Designing a minibinder for a carboxypeptidase regulatory-like domain

The target is a carboxypeptidase regulatory-like domain-containing protein from Actinomycetes, possibly just one domain of it: MDEQMRGRVVDGAGRGVADATVMVLRAPGPVPDIAAVSDADGRFVFDSLPAGTYRLRAVGPDGRQGEADVTVPGSGEYQEGVIIRLSGPSAHY

The starting design is a 64-residue minibinder: MDEILEVIRTEKGTYYFIRLPSGKFRYDLYLKGKPVPVVIPKDTTDVERARRVFLNVVSAFENR

A model of the two together, with the target as the first chain:
């Protein structure tokens, strides 16, 4: 059964960040060239991904970014969403 | 028919900002000639916001 990988992009205060771009930096095999854009609550989704550990990067609309690791289970077990927290200096400089 | 609003071409690829007949938007990306799926929320017809998101997508991939 295919499982979506879901998550949420948040700021330093824990509030959801809309309009962030989420991409994959590392994967168990070749890194897929895919992306997702977060909604008004900071939520994003990828279509079904092979089991294994992924590293994601989120880039917010002001240029702040963050990374997180997430494991997609191989047994079809439901996974809670990953949280990616944005930090660092704004790209506006 | 789909309307291409903006095209950005770089050494890494080509990025298309598209308005659909419904008034919603799509981002078509081709990196090294291969299509890159972009999953977007289904909730906006605001072209200015959609363009800002498009530019953020382009920047994210250009700096990857």
């Amino acid at each position: 059964m295919d499982e979506q990988m879901r998550g949420r992009v948040v700021d330093g205060a824990g509030r959801g960040v809309a309009d962030a771009t989420v991409m994959v930096l590392r994967a168990p095999g070749p890194v897929p060239d895919i992306a997702a854009v977060s909604d008004a609550d900071g939520r994003f989704v990828f279509d079904s991904l092979p089991a294994g550990t992924y590293r994601l990067r989120a880039v917010g609309p002001d240029g702040r970014q963050g990374e997180a690791d997430v494991t997609v289970p191989g047994s079809g077990e439901y996974q809670e969403g990953v949280i990616i927290r944005l930090s660092g200096p704004s790209a506006h400089y | 028919m789909d309307e291409i609003l903006e095209v950005i071409r770089t050494e890494k690829g080509t990025y298309y900002f598209i308005r659909l007949p419904s008034g919603k938007f799509r981002y078509d990306l081709y990196l090294k000639g291969k299509p890159v799926p972009v999953v977007i929320p289904k909730d906006t017809t605001d072209v200015e916001r959609a363009r800002r998101v498009f530019l953020n997508v382009v920047s994210a991939f250009e700096n990857r």

The site spans several target strands and their neighboring loops. It offers a largely nonpolar surface, including Thr21, Met23, Leu25, Ala35, Val37 and Val59, along with the acidic Asp19 and Asp33. The starting binder pairs its fourth strand with the backbone of target Ala35 and Val37, and lays its helix across the adjoining surface.

All complexes here are computational models, and the binding outcomes are predictions drawn from them, not measurements. Each variant is built from and compared with the incumbent, the best design so far.

1. The first variant combines Pro37Gly, Val38Arg, Arg49His and Phe61Leu. Binder Pro37, Val38 and Phe61 gather around target Ala35, while Arg49 on the helix forms a salt bridge with target Asp19. Predicted affinity is lower. His49 hydrogen-bonds to that aspartate and Leu61 reaches target Met23, but the binder shifts and loses its backbone bonds to target Ala35. A flexible glycine may loosen the approach to the strand.

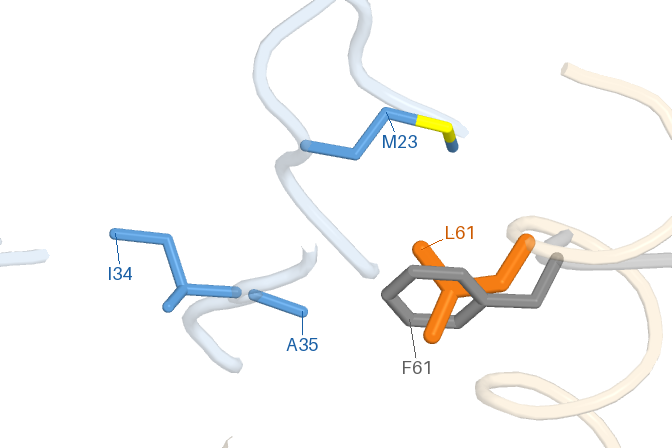
Phe61Leu, with the old side chain in gray, the new one in orange, and target Met23, Ile34 and Ala35 in blue. Each close-up shows one of several predicted models, with close polar atoms joined by dashes; the description keeps to bonds found in a majority of the models.

2. Val38Met, Arg49Asn, Asn56His and Phe61Ile replace side chains that meet target Ala35 and Asp19. Binder Asn56, in the helix, hydrogen-bonds to target Thr21 and the backbone of Asp19 and Val59. The variant comes out far behind in the prediction. No reliable bound arrangement emerges, so the loss cannot be traced to particular contacts.

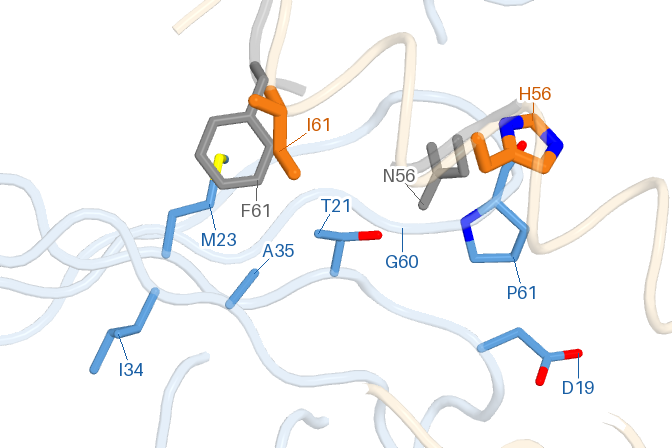
Asn56His and Phe61Ile, with target Asp19, Thr21, Met23 and Ala35.

3. Ile40Arg changes a strand residue resting on target Val37. Alongside it, Arg64Ala trims the binder's last residue, which lies against target Met23 and Leu25 and pairs with Asp33. The combination is predicted to be deleterious. Arg40 gains salt bridges to target Asp33 and Asp47, but Ala64 only grazes target Arg57. The new charge pairs apparently cannot repay the lost packing.

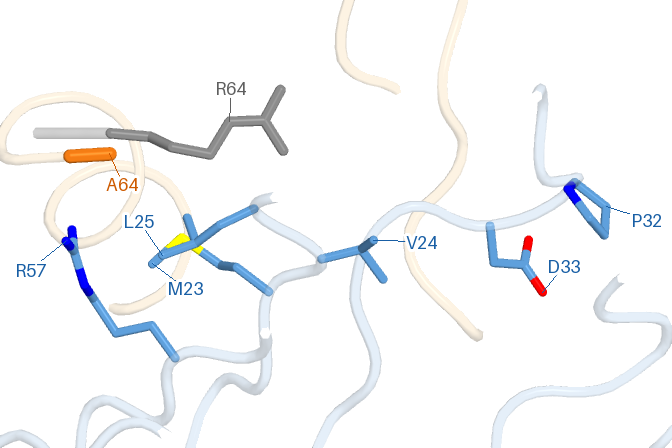
Arg64Ala, with target Met23, Leu25, Asp33 and Arg57.

4. Pro37Val, Ile40Val, Asn56Tyr and Arg64Tyr alter residues whose target partners include Ile34, Val37, Thr21 and Asp33, respectively. Predicted affinity is lower. Tyr64 still covers target Met23 and Leu25 but cannot form the salt bridge, Tyr56 trades hydrogen bonds for contact with target Asp19 and Pro61, and the shorter Val40 loses touch. Aromatic bulk may be a poor replacement for those polar interactions.

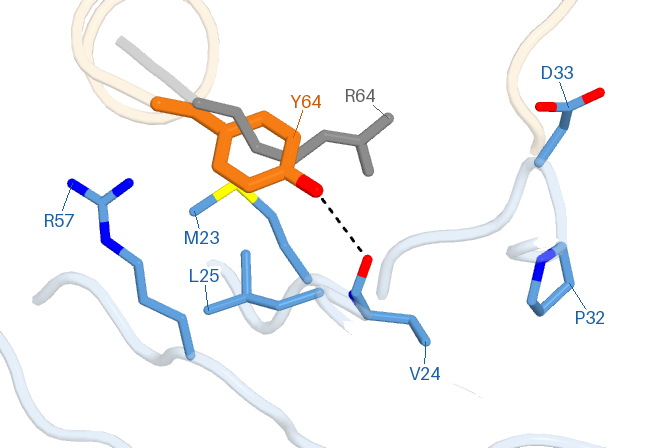
Arg64Tyr, with target Met23, Val24, Leu25 and Asp33.

5. Val38Ser, Val53Thr, Asn56Ser and Val57Ala put smaller or more polar side chains where the binder meets target Ala35, Val37, Asp19 and Thr21. This set is predicted to be strongly deleterious. The binder's placement becomes uncertain, plausibly because replacing three valines strips nonpolar surface from both strand and helix.

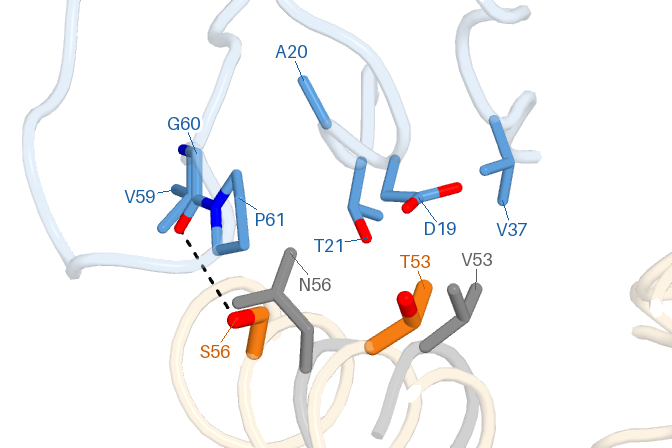
Asn56Ser and Val53Thr, with target Asp19, Thr21, Val37 and Val59.

6. Val36Pro changes a loop residue touching target Asp33 and Ile34, and Phe61Trp enlarges the ring over target Ala35. The pair comes out behind in the prediction. Trp61 adds contact with target Met23, but Pro36 disengages and binder Pro37 loses its backbone bond to target Ala35. The extra proline may distort the lead-in to the strand.

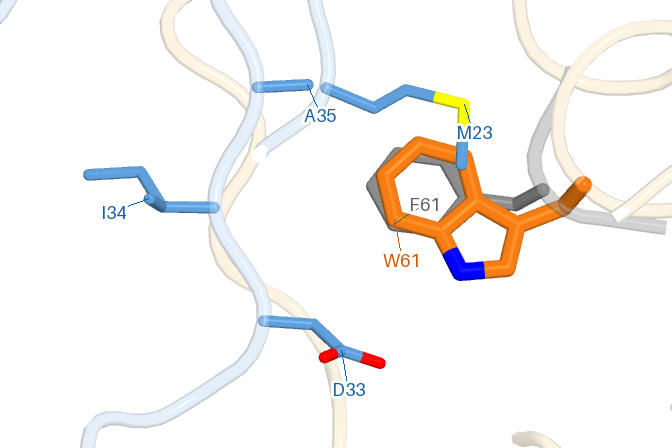
Phe61Trp, with target Met23, Asp33, Ile34 and Ala35.

7. Ala60Asn and Asn63Tyr sit late in the helix, where Ala60 nestles against target Thr21 and Val59 and Asn63 brushes target Arg57. Predicted affinity is lower. Asn60 also reaches target Met23, Tyr63 finds no lasting partner, and binder Arg64 lets go of target Val24 and Leu25. A larger, polar residue at position 60 may fit this mostly nonpolar patch poorly.

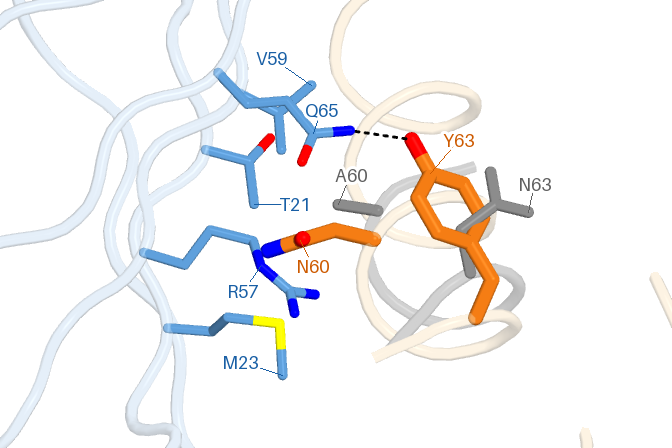
Ala60Asn and Asn63Tyr, with target Thr21, Met23, Arg57 and Val59.

8. Asp28Glu and Lys42Tyr change residues in the third and fourth strands, neither in regular contact with the target. Predicted affinity is higher, and both substitutions enter the incumbent. Tyr42 hydrogen-bonds to target Asp19 and leans on target Asp39, while binder Phe61 picks up target Met23. Tyrosine, offering both a broad ring and a hydroxyl, is the likelier contributor because Glu28 stays out of contact, though neither is tested alone.

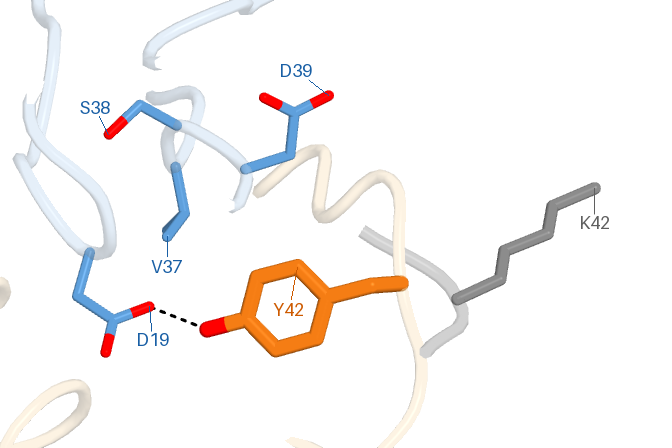
Lys42Tyr, with target Asp19, Val37, Ser38 and Asp39.

9. Leu31Ala and Pro41Ile replace strand residues that touch target Asp33 and Asp39, respectively. The prediction puts this variant behind. Neither new side chain engages, and binder Val38 takes over from Val36 against target Asp33 and Ile34. The original residues may help position the strand.

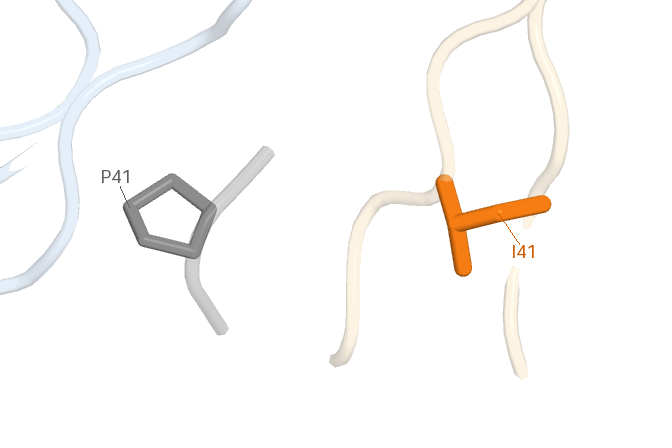
Pro41Ile, with the old binder overlaid on the new pose.

10. Leu31Phe, Pro37Asp, Arg49Lys and Phe61Leu affect contacts with target Asp33, Ile34, Asp19, Met23 and Ala35. Predicted affinity is much lower. Lys49 keeps the salt bridge and binder Asp37 makes backbone bonds, but Phe31 is unengaged and Leu61 only skims target Met23. Thinner packing and a new negative charge near target Asp33 could both contribute.

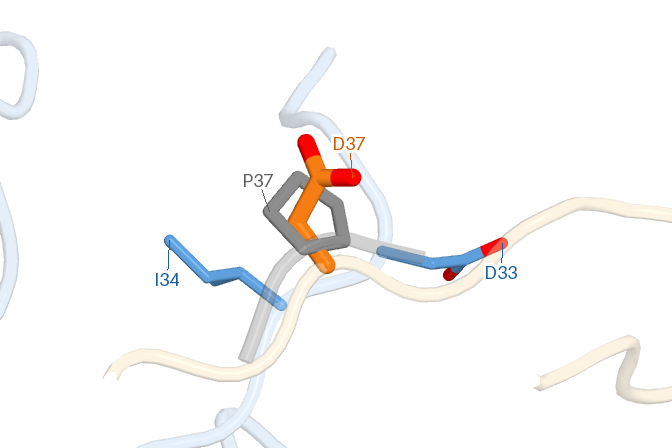
Pro37Asp, with target Asp33 and Ile34.

11. Leu31Gly, Val38Ala, Ile40Leu and Pro41Ala rework strand positions facing target Asp33, Ala35, Val37 and Asp39. The result falls far behind in the prediction. Leu40 moves onto target Ala35 and Ala36, and Ala38 onto target Asp33, while Gly31 and Ala41 make no lasting contact. Glycine and the loss of beta-branched side chains, which favor extended backbones, may weaken the binder's sheet.

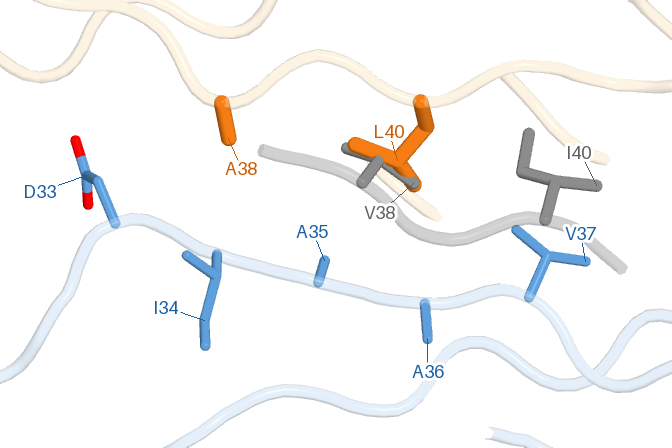
Ile40Leu and Val38Ala beside target Asp33 through Val37, with the old binder overlaid on the new pose.

12. Val57Leu and Phe61Tyr enlarge helix residues, the first touching target Thr21 and the second target Met23 and Ala35. Together they are predicted to be deleterious. Leu57 keeps its partner, whereas Tyr61 hydrogen-bonds to the backbone of target Ile34 and leaves Met23. That bond may not cover the cost of taking a hydroxyl out of water.

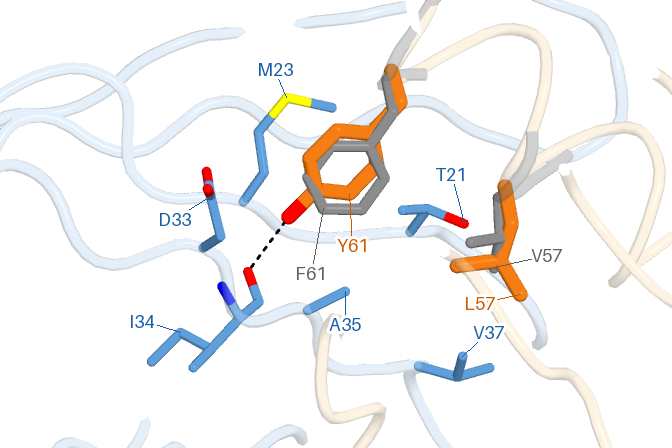
Phe61Tyr and Val57Leu, with target Thr21, Met23, Ile34 and Ala35.

13. Val39Ile, Arg52Tyr, Asn56Glu and Val57Ile come together. Binder Val39 pairs with the backbone of target Ala35 and Val37, Asn56 and Val57 meet target Thr21, and Arg52 has no regular partner. Predicted affinity is far lower. Tyr52 engages target Pro61, but the other new residues make only glancing contact. Added bulk may pry both strand and helix away.

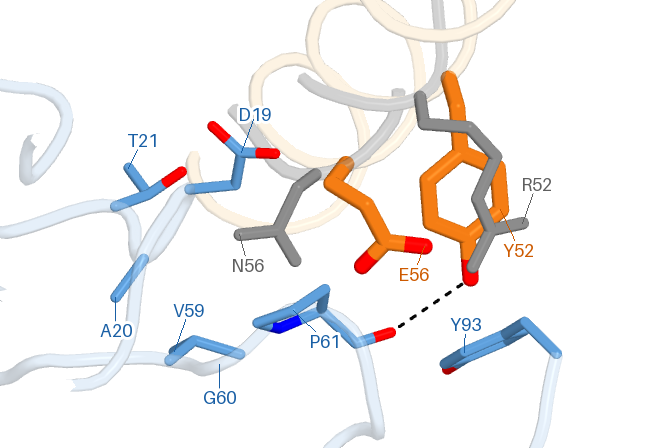
Asn56Glu and Arg52Tyr, with target Thr21, Val59, Gly60 and Pro61.

14. Val36Tyr and Val38Leu enlarge side chains lying along target Asp33, Ile34 and Ala35. The change is predicted to be about neutral, so the incumbent stays. Tyr36 hardly engages, but Leu38 takes over target Asp33 and Ile34, and binder Lys34 gains a salt bridge to that aspartate. Gains and losses seem to cancel.

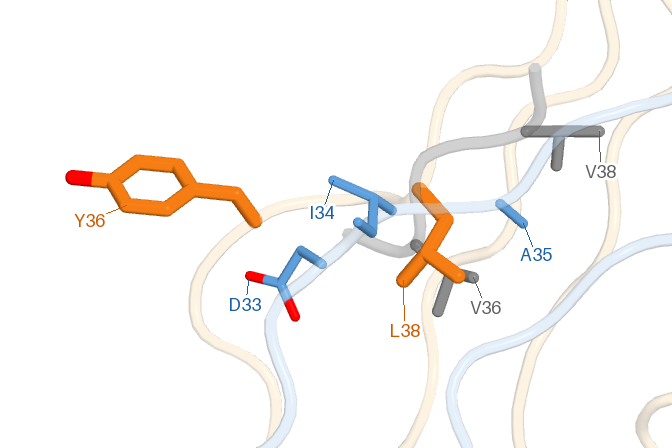
Val38Leu and Val36Tyr beside target Asp33, Ile34 and Ala35, with the old binder overlaid on the new pose.

15. Pro41Gln, Arg49Val, Arg52Ser and Ala60Lys change, in order, a contact with target Asp39, the salt bridge to target Asp19, an unengaged residue and the methyl against target Thr21 and Val59. The variant comes out far behind in the prediction. It has no dependable docked position. Losing the charge pair while forcing lysine into a tight spot is a plausible cause.

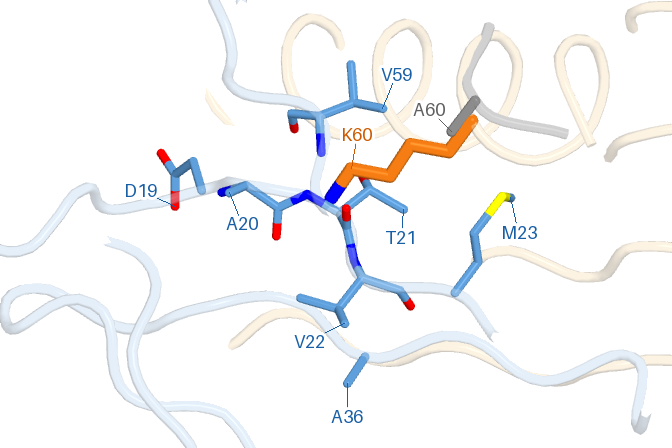
Ala60Lys beside target Thr21, Met23 and Val59, with the variant overlaid on the earlier design's pose.

16. Lys32Val, Pro35Glu and Thr44Ser fall in binder loops, and Val58Ile in the helix. Of the old residues, only Pro35 even brushes the target, at Asp33. The set is predicted to be beneficial and is carried forward whole. None of the new side chains holds a contact, but the binder shifts: its Lys34 pairs with target Asp33, and its Val38 replaces Val36 against target Asp33 and Ile34. Similar rearrangements occur in losing variants, so contacts alone do not explain the gain.

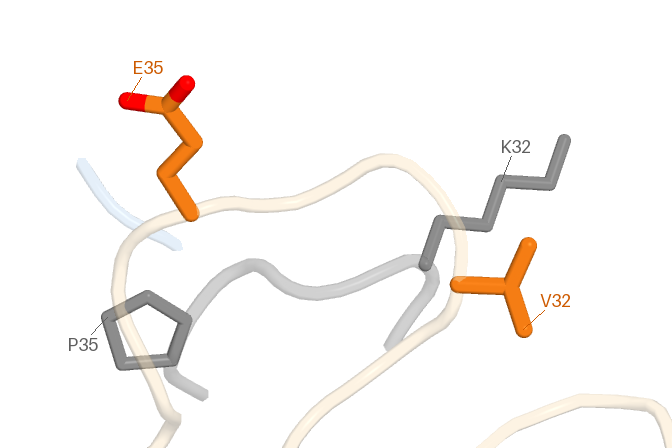
Pro35Glu and Lys32Val, with the old binder overlaid on the new pose.

17. Leu20Thr and Val39Asp accompany two reversions, Ser44Thr and Ile58Val. Binder Val39 now only grazes target Ala35, and the others have no consistent contact. Predicted affinity is lower. Binder Asp39 is just as marginal, and Ala60 loses target Met23. The interface changes little, so the cost may lie in putting polar residues into the binder's strands, or in the reversions.

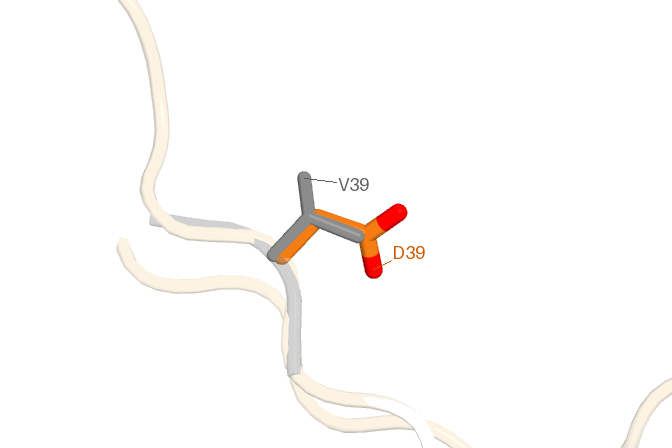
Val39Asp on the binder.

18. Arg49Ala removes the side chain paired with target Asp19, and Ala60Ile enlarges the one against target Thr21, Met23 and Val59. This pair is predicted to be strongly deleterious. Ile60 adds target Arg57 and binder Asn56 regains hydrogen bonds, but the salt bridge is gone, and binder Ile40 and Phe61 lose target Val37 and Met23, respectively. Either the missing charge or crowding under the helix could be responsible.

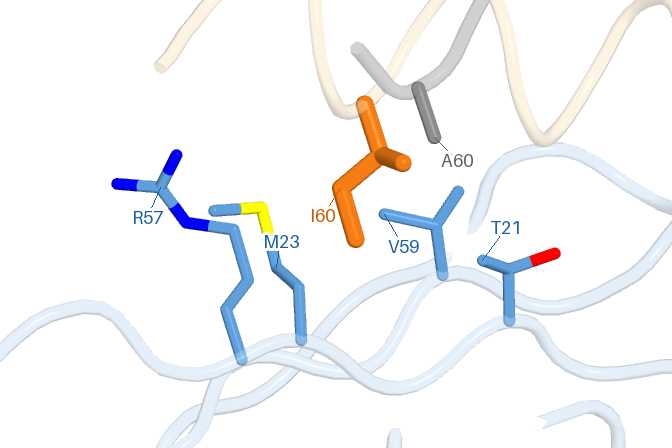
Ala60Ile, with target Thr21, Met23, Arg57 and Val59.

The best design overall is variant 16, which carries Asp28Glu, Lys32Val, Pro35Glu, Lys42Tyr, Thr44Ser and Val58Ile. Its interface is modeled with confidence, and its predicted affinity is much higher than the starting design's.

Its sequence is: MDEILEVIRTEKGTYYFIRLPSGKFRYELYLVGKEVPVVIPYDSTDVERARRVFLNVISAFENR

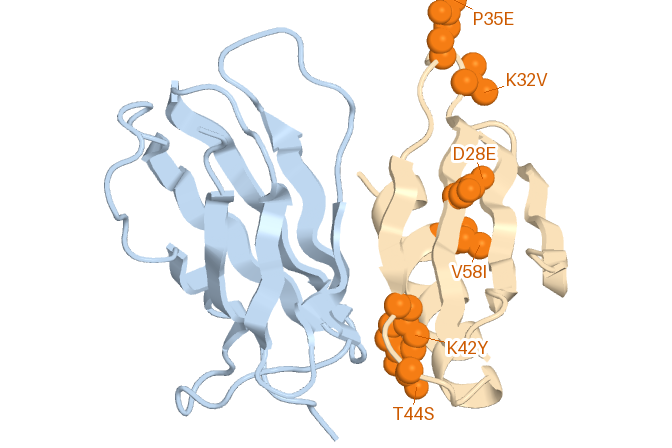
The final complex, with the target in pale blue, the binder in pale orange and side chains that differ from the start as orange spheres.

The predictions favor a nonpolar center with polar partners for the target's aspartates. On the binder's strand, that means aliphatic residues at 38 and 40 to cover target Asp33 through Val37, and tyrosine at 42 to meet target Asp19 and Val37. On the helix, they favor compact valines at 53 and 57, a small alanine at 60 against target Thr21, Met23 and Val59, and phenylalanine at 61 over target Met23 and Ala35. Binder Arg49 and Lys34 pair with target Asp19 and Asp33, respectively, while the long side chain of Arg64 covers target Met23 and Leu25.

The predictions disfavor enlarging binder Ala60, stripping nonpolar side chains from the strands, or replacing Pro41, Arg49, Phe61 or Arg64. The same goes for binder Asn56, although it is not among the final interface's main contacts. Because substitutions always come in groups, these are patterns and cannot be pinned on single residues. The binder's loop around positions 32 to 36 appears more open to change, but across the interface an extra hydrogen bond or salt bridge is not enough on its own to raise predicted affinity.